User: The target is a lipoprotein SmpA/OmlA domain-containing protein from Ignavibacteria.

Target sequence: MKKKFLFITLTLAILTSSGCYTVNTLKDQLQNWMGRTETELIHSWGAPSRDYPDGKGGKILIYNEKDYDGSTRIIQMYINKESKIYYFQVRWE

Starting nanobody, numbered sequentially: EVQLVESGGGLVQTGDSLRLSCAASGSISSLSIMAWFRQAPGKQRELVARVKFGDRTDYADFAKVRFTISRDTAKQTVYLQMSSLRPEDTAVYYCAVYTGPRPYWGQGTQVTVSS

A model of the two together, with the target as the first chain:
Amino acid sequence: MKKKFLFITLTLAILTSSGCYTVNTLKDQLQNWMGRTETELIHSWGAPSRDYPDGKGGKILIYNEKDYDGSTRIIQMYINKESKIYYFQVRWE
Amino acid sequence: EVQLVESGGGLVQTGDSLRLSCAASGSISSLSIMAWFRQAPGKQRELVARVKFGDRTDYADFAKVRFTISRDTAKQTVYLQMSSLRPEDTAVYYCAVYTGPRPYWGQGTQVTVSS
Repeated sequence: MKKKFLFITLTLAILTSSGCYTVNTLKDQLQNWMGRTETELIHSWGAPSRDYPDGKGGKILIYNEKDYDGSTRIIQMYINKESKIYYFQVRWE
Repeated sequence: EVQLVESGGGLVQTGDSLRLSCAASGSISSLSIMAWFRQAPGKQRELVARVKFGDRTDYADFAKVRFTISRDTAKQTVYLQMSSLRPEDTAVYYCAVYTGPRPYWGQGTQVTVSS
């Protein structure tokens, strides 16, 4: 059982090595936005696909992007009540 | 909207040098990361080098000694100086810019190194 898990882990690491650098580079770029304002973000990235109020004066901006393979990359930028970016998440569907 | 134009590829011999260039049109933020990737036939696209915020650089292991990435921020252009080229460096080289919610990619420039 553990040997099969090890083989699966090694296979996944090999298959995602280039994807790992692509995702790592995206997350490094997103990290540079922490502490920047919503206005700066919108000016640079344009309008989000949608947004949600957080109920505390802040919001979550959603940017949906289609990758070539048809998957959707979802970037969530969290804005506090002072209009500053304080968190992000990246996921795929 | 960002468009990328790569240049400098070609057919060279083992031991030669090449300099690749990639110019971004459109506005990119000062927070952008510019990078070179390559893809050989039948292989996955792999990172070669990145120039990050503050002009910090990092390199794939195979590139650390022989390749140098640099950026001209005023021209929005990234360069890859490749030295001591080997047949194993034969690939399509792609420029990438991480400036928005998705990376932008060039069409690629072919580098072919004959023995």

Expert: Every structure and every effect on binding here is a computational prediction, not a measurement.

User: The first candidate is Ser29Arg+Phe53Leu. The binder's Ser29, in CDR1, grazes the target's Trp33 and Ser44, while Phe53, in CDR2, rests on the target's Asn32. Can it out-bind the starting design?

Expert: No, it is predicted to roughly tie, so the start remains the running best. Arg29 packs against Ser44 and Leu53 still meets Asn32. Hydrogen bonds gained elsewhere may offset those lost.

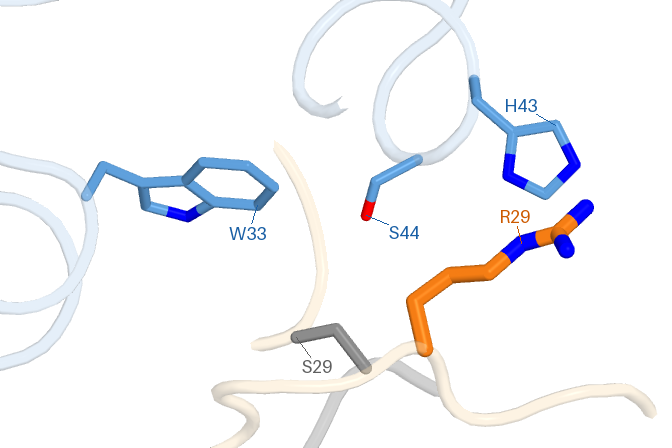
Ser29Arg near Trp33, His43 and Ser44, with the old side chain gray, the new one orange and target residues blue. These views use one predicted model apiece and draw its polar contacts as dashes; the text goes by what most predictions agree on, which may be fewer bonds.

User: Verdict on Thr99Pro+Pro103Asp, both in CDR3? Thr99 makes backbone hydrogen bonds to the target's Gln29 and Trp45, and Pro103 brushes its Arg73.

Expert: Strongly detrimental, by prediction. No reliable pose emerges. Proline lacks a backbone NH and might disrupt that bonding, though either change could be responsible.

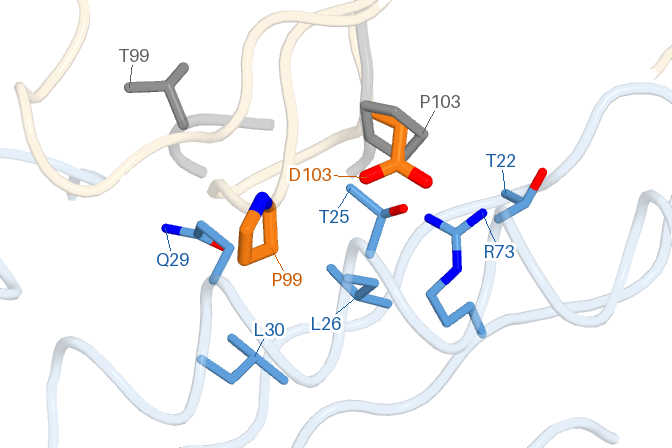
Thr99Pro+Pro103Asp laid onto the earlier pose, near target Gln29 and Arg73.

User: Pro101Val+Pro103Ile: keep or toss? Pro101, also in CDR3, sits against the target's Trp45, Tyr63 and Glu65, while Pro103 skims Arg73.

Expert: Toss; predicted binding worsens, and the pose is uncertain. Removing both prolines may loosen the loop.

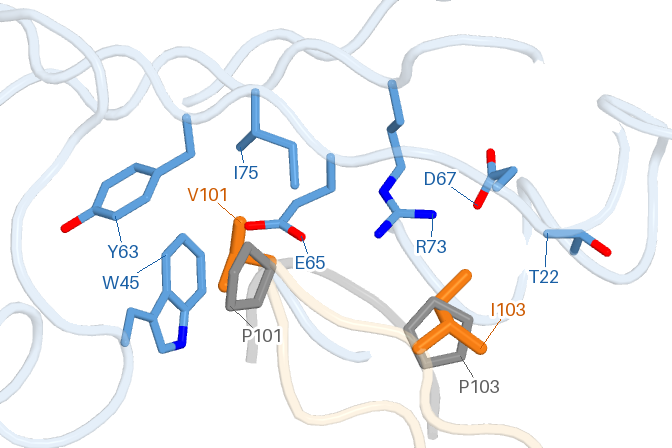
Pro101Val+Pro103Ile near target Trp45, Tyr63, Glu65 and Arg73.

User: True or false: Phe53Tyr+Tyr98Phe would cost some binding. Phe53 touches the target's Asn32, and Tyr98, in CDR3, lies against its helical residues Thr22, Thr25, Leu26 and Gln29.

Expert: False; it gains greatly in predicted binding and becomes the running best. Tyr53 keeps Asn32 and adds a hydrogen bond to the target's Arg36. Phe98 keeps the same neighbors, which may prefer a ring without a hydroxyl. This pair alone cannot show which change matters.

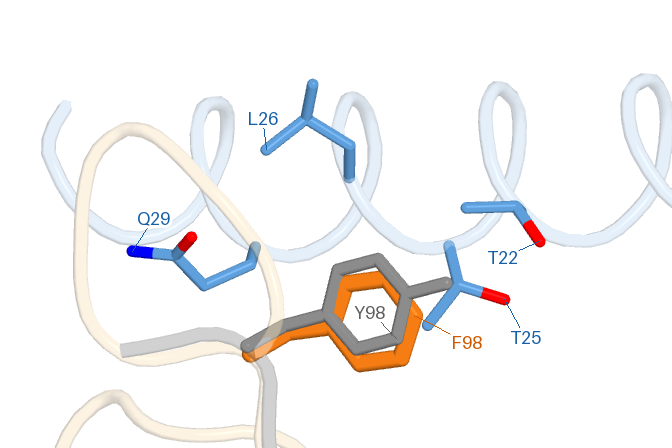
Tyr98Phe among target Thr22, Thr25, Leu26 and Gln29.

User: Ser29 only lightly touches the target's Trp33 and Ser44. Claim: Ser29Trp and the running best bind about equally. True or false?

Expert: False; the variant is predicted to bind far worse, with no dependable pose. Flexible arginine is tolerated here in an earlier pair, so rigid bulk may be the trouble.

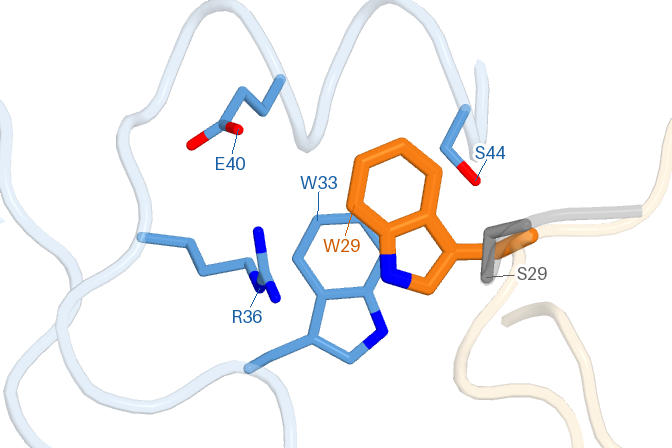
Ser29Trp near target Trp33, Arg36 and Ser44.

User: Can Ile33Ala+Gly100Phe out-bind the running best? Ile33, in CDR1, packs against the target's Thr25, Asp28 and Gln29. Gly100, in CDR3, grazes its Leu26, Gln29 and Trp45.

Expert: No, it falls far short in the prediction and finds no convincing pose. A ring may not fit where glycine sits, and alanine offers less packing, but their effects cannot be separated.

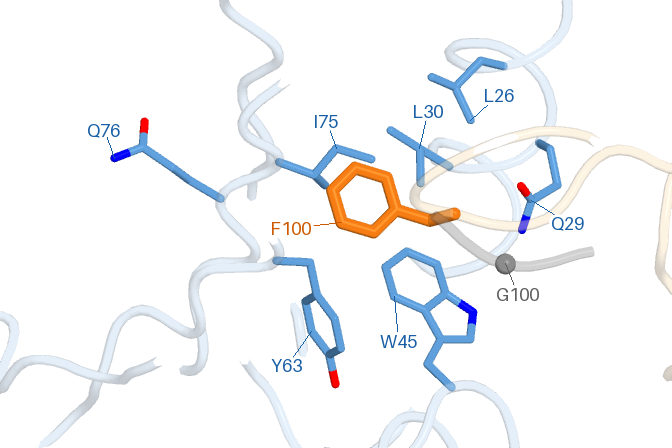
Gly100Phe laid onto the earlier pose, near target Leu26, Gln29 and Trp45.

User: Verdict on Phe98Ser+Arg102Asp? Phe98 covers the target's helix around Leu26, and Arg102, in CDR3, contacts its Glu65.

Expert: Predicted to be severely detrimental, with no trustworthy pose. Serine gives up the ring's packing, and aspartate could be repelled by Glu65. Either might suffice.

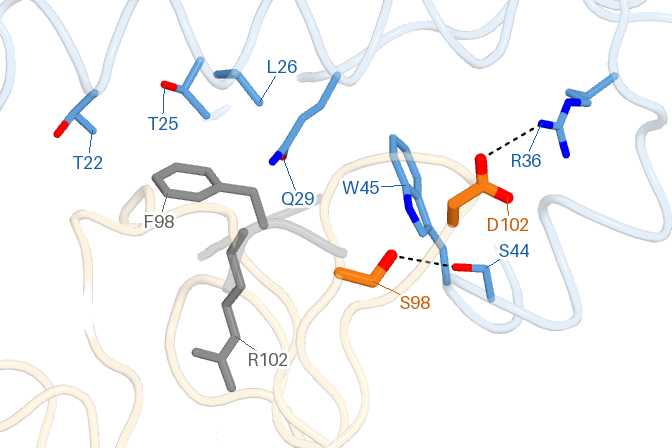
Phe98Ser+Arg102Asp with target Thr25, Leu26, Gln29 and Trp45.

User: Leu31Ser+Thr99Val: keep or toss? Leu31, in CDR1, packs against the target's Asn32, Trp33 and Arg36, with a backbone hydrogen bond to Asn32. Thr99 has one to Trp45.

Expert: Toss; computed binding drops sharply and the pose is unresolved. Leu31 loses its hydrophobic bulk and Thr99 its hydroxyl, and both losses could matter.

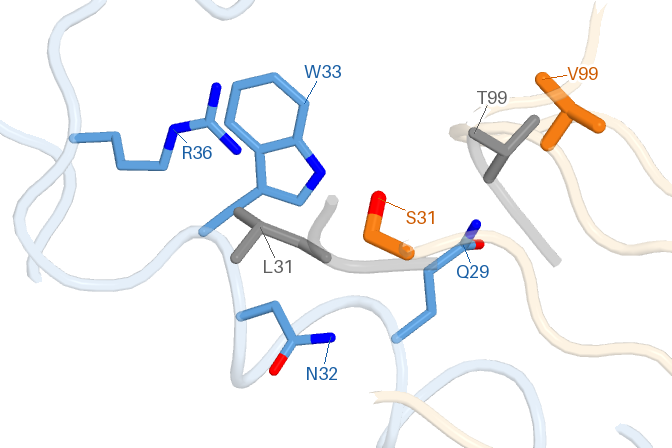
Leu31Ser+Thr99Val near target Gln29, Asn32, Trp33 and Arg36.

User: True or false: Phe98Tyr+Thr99Val would cost binding. Phe98 rests on the target's helix, and Thr99's backbone bonds to its Trp45.

Expert: True, much predicted binding is lost, and no firm pose appears. Valine at 99 is common to this candidate and the previous one, which casts suspicion on it without isolating it.

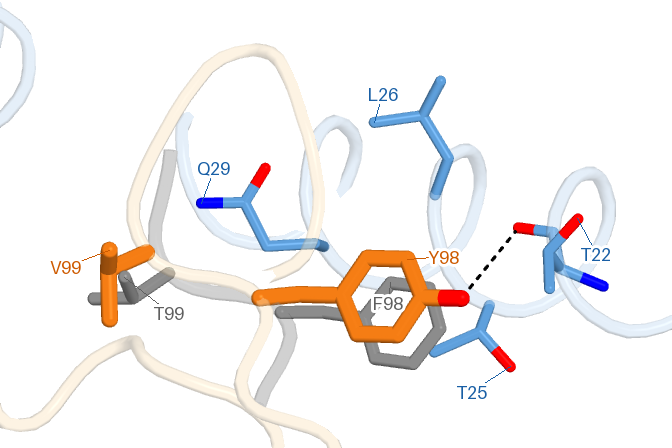
Phe98Tyr+Thr99Val beside target Thr22, Thr25, Leu26 and Gln29.

User: Ser29 skims the target's Trp33 and Ser44, and Gly100 its Leu26, Gln29 and Trp45. Claim: Ser29Thr+Gly100Pro binds about as well as the running best.

Expert: False; it is expected to bind far worse, and cannot be placed reliably. Proline might forbid a backbone shape that glycine allows, though threonine is not cleared.

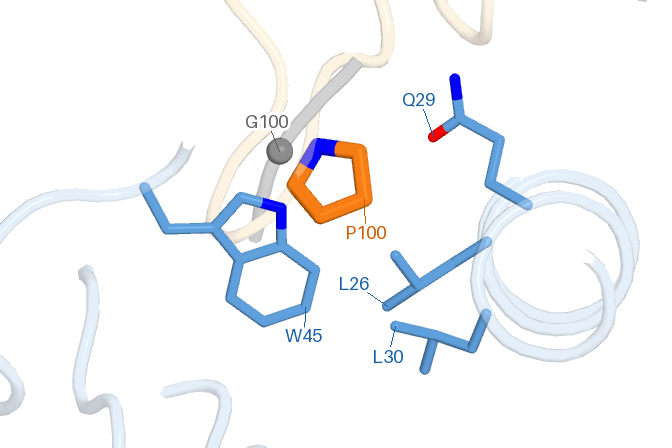
Gly100Pro near target Leu26, Gln29 and Trp45.

User: Can Leu31Trp+Thr99Leu out-bind the running best? Leu31 nestles against the target's Asn32, Trp33 and Arg36, and Thr99 bonds to Trp45.

Expert: No, its predicted binding falls well short, without a credible pose. Tryptophan could crowd its neighbors, or position 99 may need a polar side chain.

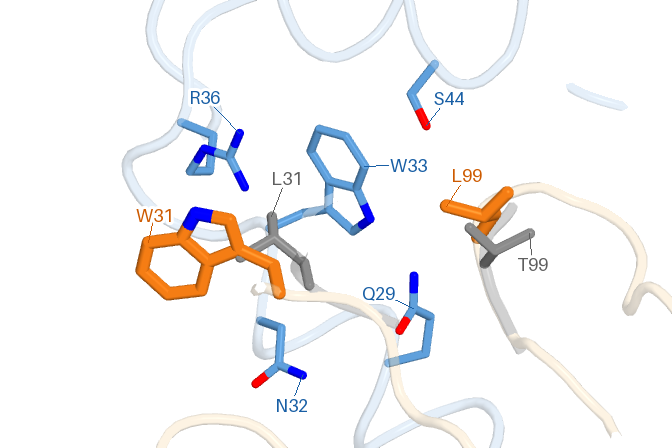
Leu31Trp+Thr99Leu near target Gln29, Asn32, Trp33 and Arg36.

User: Verdict on Pro103Ile alone? Pro103 makes only glancing contact with the target's Thr22 and Arg73.

Expert: Detrimental, as modelled. Ile103 packs against Arg73, and the binder's Trp105 reaches the target's Tyr68. However, Tyr53 loses its hydrogen bond to Arg36, and Leu31's backbone bond moves from the target's Asn32 to Gln29. The binder seems to shift at a net cost.

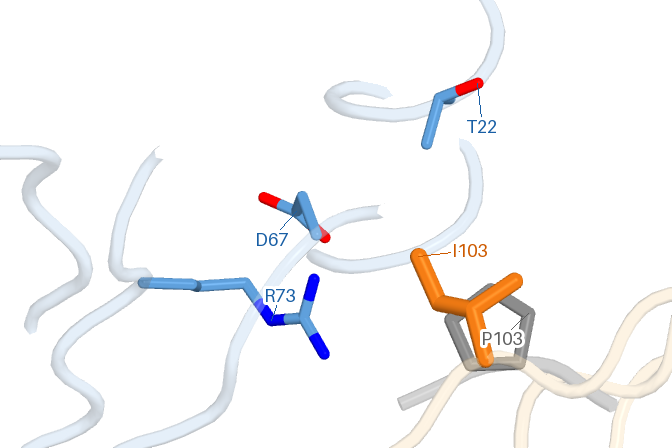
Pro103Ile near target Thr22, Asp67 and Arg73.

User: Thr99Asn+Pro103Ile: keep or toss? Thr99 has its backbone bond to the target's Trp45, and Pro103 brushes Thr22 and Arg73.

Expert: Keep; predicted binding improves greatly, making this the running best. Asn99 only grazes the target's Gln29, but Ile103 now packs against both Leu26 and Arg73, and the binder's Arg102 hydrogen-bonds to Trp45's backbone. Since Pro103Ile alone hurts, asparagine makes the difference, perhaps by letting the loop settle differently. Its effect without isoleucine is unknown.

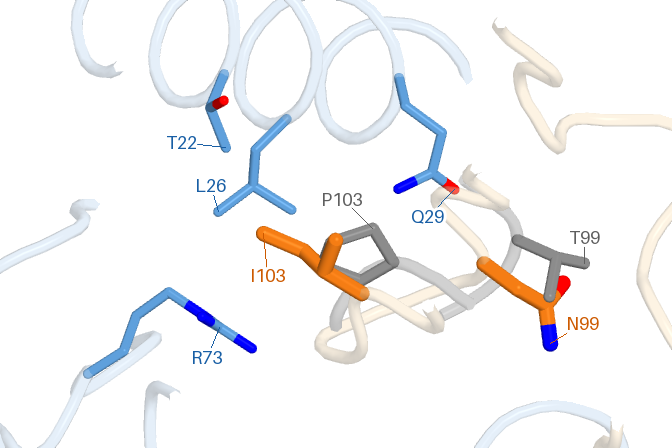
Thr99Asn+Pro103Ile near target Thr22, Leu26, Gln29 and Arg73.

User: True or false: Ser29Tyr+Phe98Met would cost binding. Ser29 lies just within reach of the target's Trp33 and Ser44, and Phe98 presses on its helix.

Expert: True, the predicted loss is large, and no clear pose remains. Tyrosine may crowd position 29 as tryptophan seems to, and methionine may be a poor substitute for a flat ring.

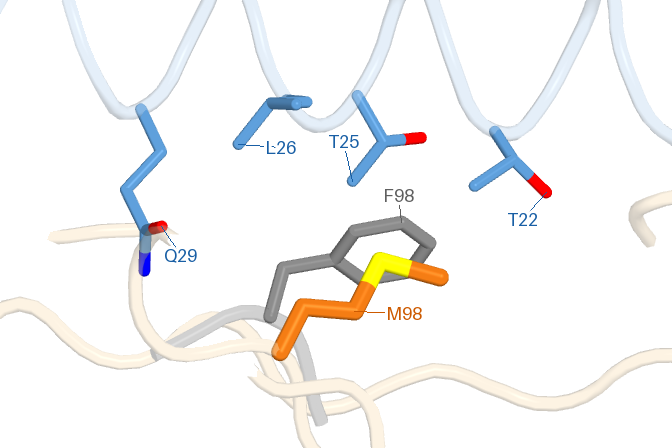
Phe98Met among target Thr22, Thr25, Leu26 and Gln29.

User: Phe98 contacts the target's Thr22, Thr25, Leu26 and Gln29. Claim: Phe98Tyr alone binds about as well as the running best.

Expert: False; it is predicted to bind worse. Tyr98 touches the same residues, so contacts don't explain the loss. Partly burying a hydroxyl may be costly, which suggests that Tyr98Phe contributes to the earlier gain.

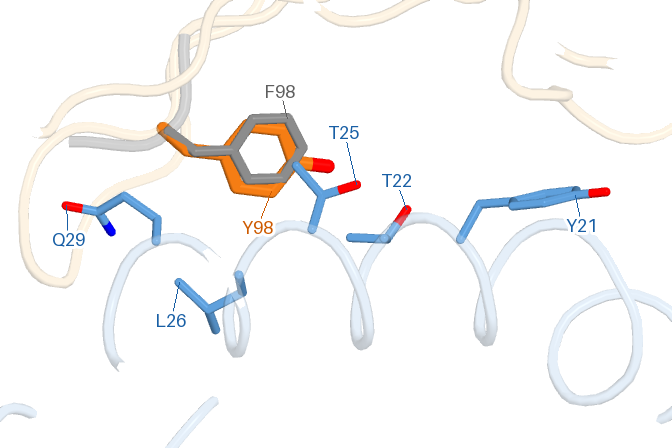
Phe98Tyr near target Tyr21, Thr22, Thr25, Leu26 and Gln29.

User: Can Tyr53Leu out-bind the running best? Tyr53 rests on the target's Asn32 and hydrogen-bonds to its Arg36.

Expert: No, the prediction is about a tie, so tyrosine stays. Leu53 retains Asn32, while the Arg36 bond disappears, along with a salt bridge from the binder's Lys52 to the target's Asp28. Neither appears essential.

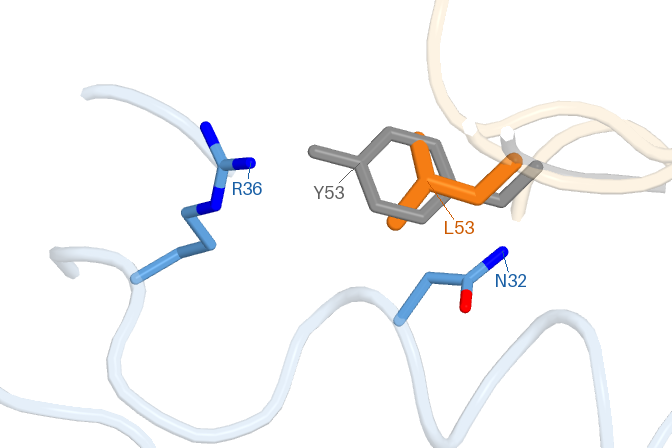
Tyr53Leu beside target Asn32 and Arg36.

User: Verdict on Phe98Ser+Pro101Ile? Phe98 sits on the target's helix. Pro101 packs against its Trp45, Tyr63, Glu65 and Ile75, with a backbone hydrogen bond to Arg73.

Expert: Heavily detrimental in the prediction, with the pose left in doubt. Both changes remove a well-packed ring, so neither can take the blame alone.

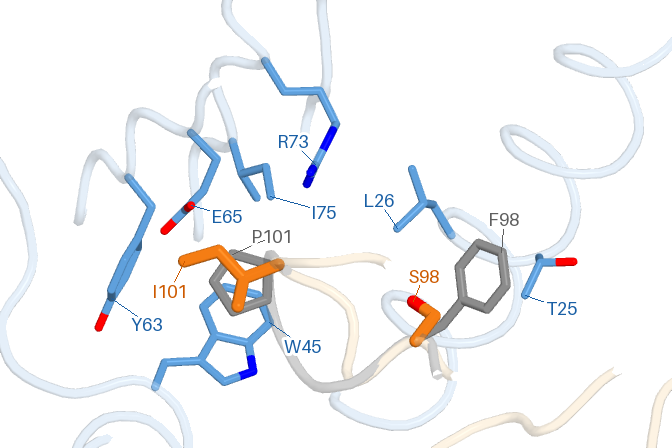
Phe98Ser+Pro101Ile near target Leu26, Trp45, Tyr63 and Ile75.

User: Ile33Thr: keep or toss? Ile33 lies against the target's Thr25, Asp28 and Gln29.

Expert: Keep; predicted binding improves, giving a new running best. Thr33 packs only against Gln29, but the binder's framework gains contacts: Phe37 with the target's Tyr21 and Thr22, and Arg45 with its Tyr68. A smaller, polar side chain may suit this polar patch and let the framework approach.

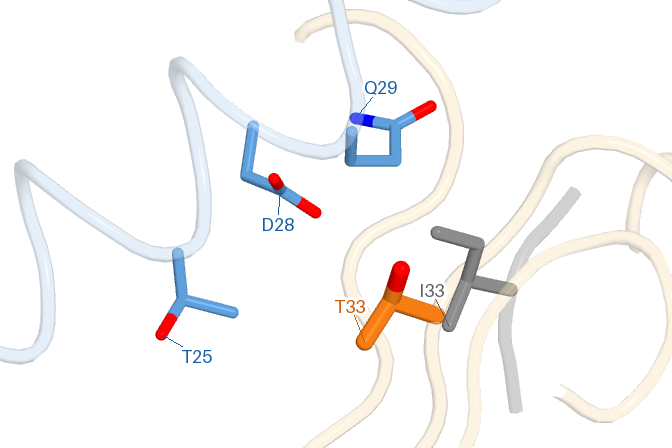
Ile33Thr beside target Thr25, Asp28 and Gln29.

User: Which design is best overall?

Expert: The one carrying Ile33Thr+Phe53Tyr+Tyr98Phe+Thr99Asn+Pro103Ile. It has a confidently modelled interface and is predicted to bind far better than the start.

Its sequence: EVQLVESGGGLVQTGDSLRLSCAASGSISSLSTMAWFRQAPGKQRELVARVKYGDRTDYADFAKVRFTISRDTAKQTVYLQMSSLRPEDTAVYYCAVFNGPRIYWGQGTQVTVSS

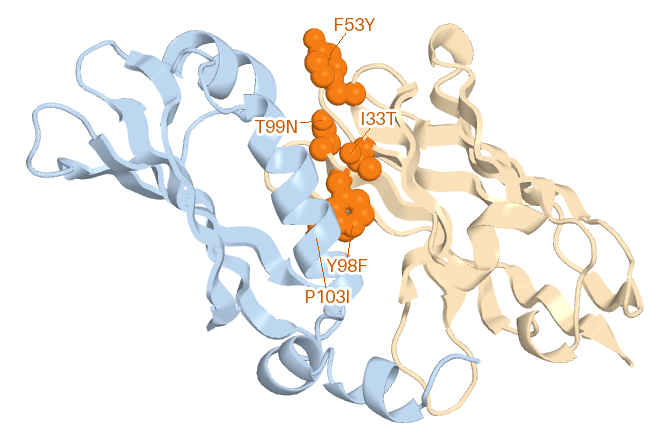
The final complex, target pale blue and binder pale orange, with changed side chains as orange spheres.

User: What does this target want from a binder?

Expert: The predictions favor a CDR3 fitted closely to the target's helix and nearby strands. They prefer phenylalanine over tyrosine at 98, against the target's Thr22, Thr25, Leu26 and Gln29, and polar Asn99 together with hydrophobic Ile103, which reaches Leu26 and Arg73. Gly100, Pro101 against the target's Trp45 and Tyr63, and positive Arg102 facing its Glu65 look worth retaining, although they are only changed in pairs.

Outside CDR3, the favored design has hydrophobic Leu31 against the target's Trp33 and small, polar Thr33 against its Gln29. The binder's Arg50 and Lys52 pair with the target's Asp28, and the framework covers its Tyr21 and Tyr68. Position 53 accepts tyrosine or leucine.

The predictions disfavor tryptophan at 29 and Ile103 alongside Thr99. With less certainty, since the evidence comes from paired changes, they also argue against tyrosine at 29, nonaromatic residues at 98 and nonpolar ones at 99.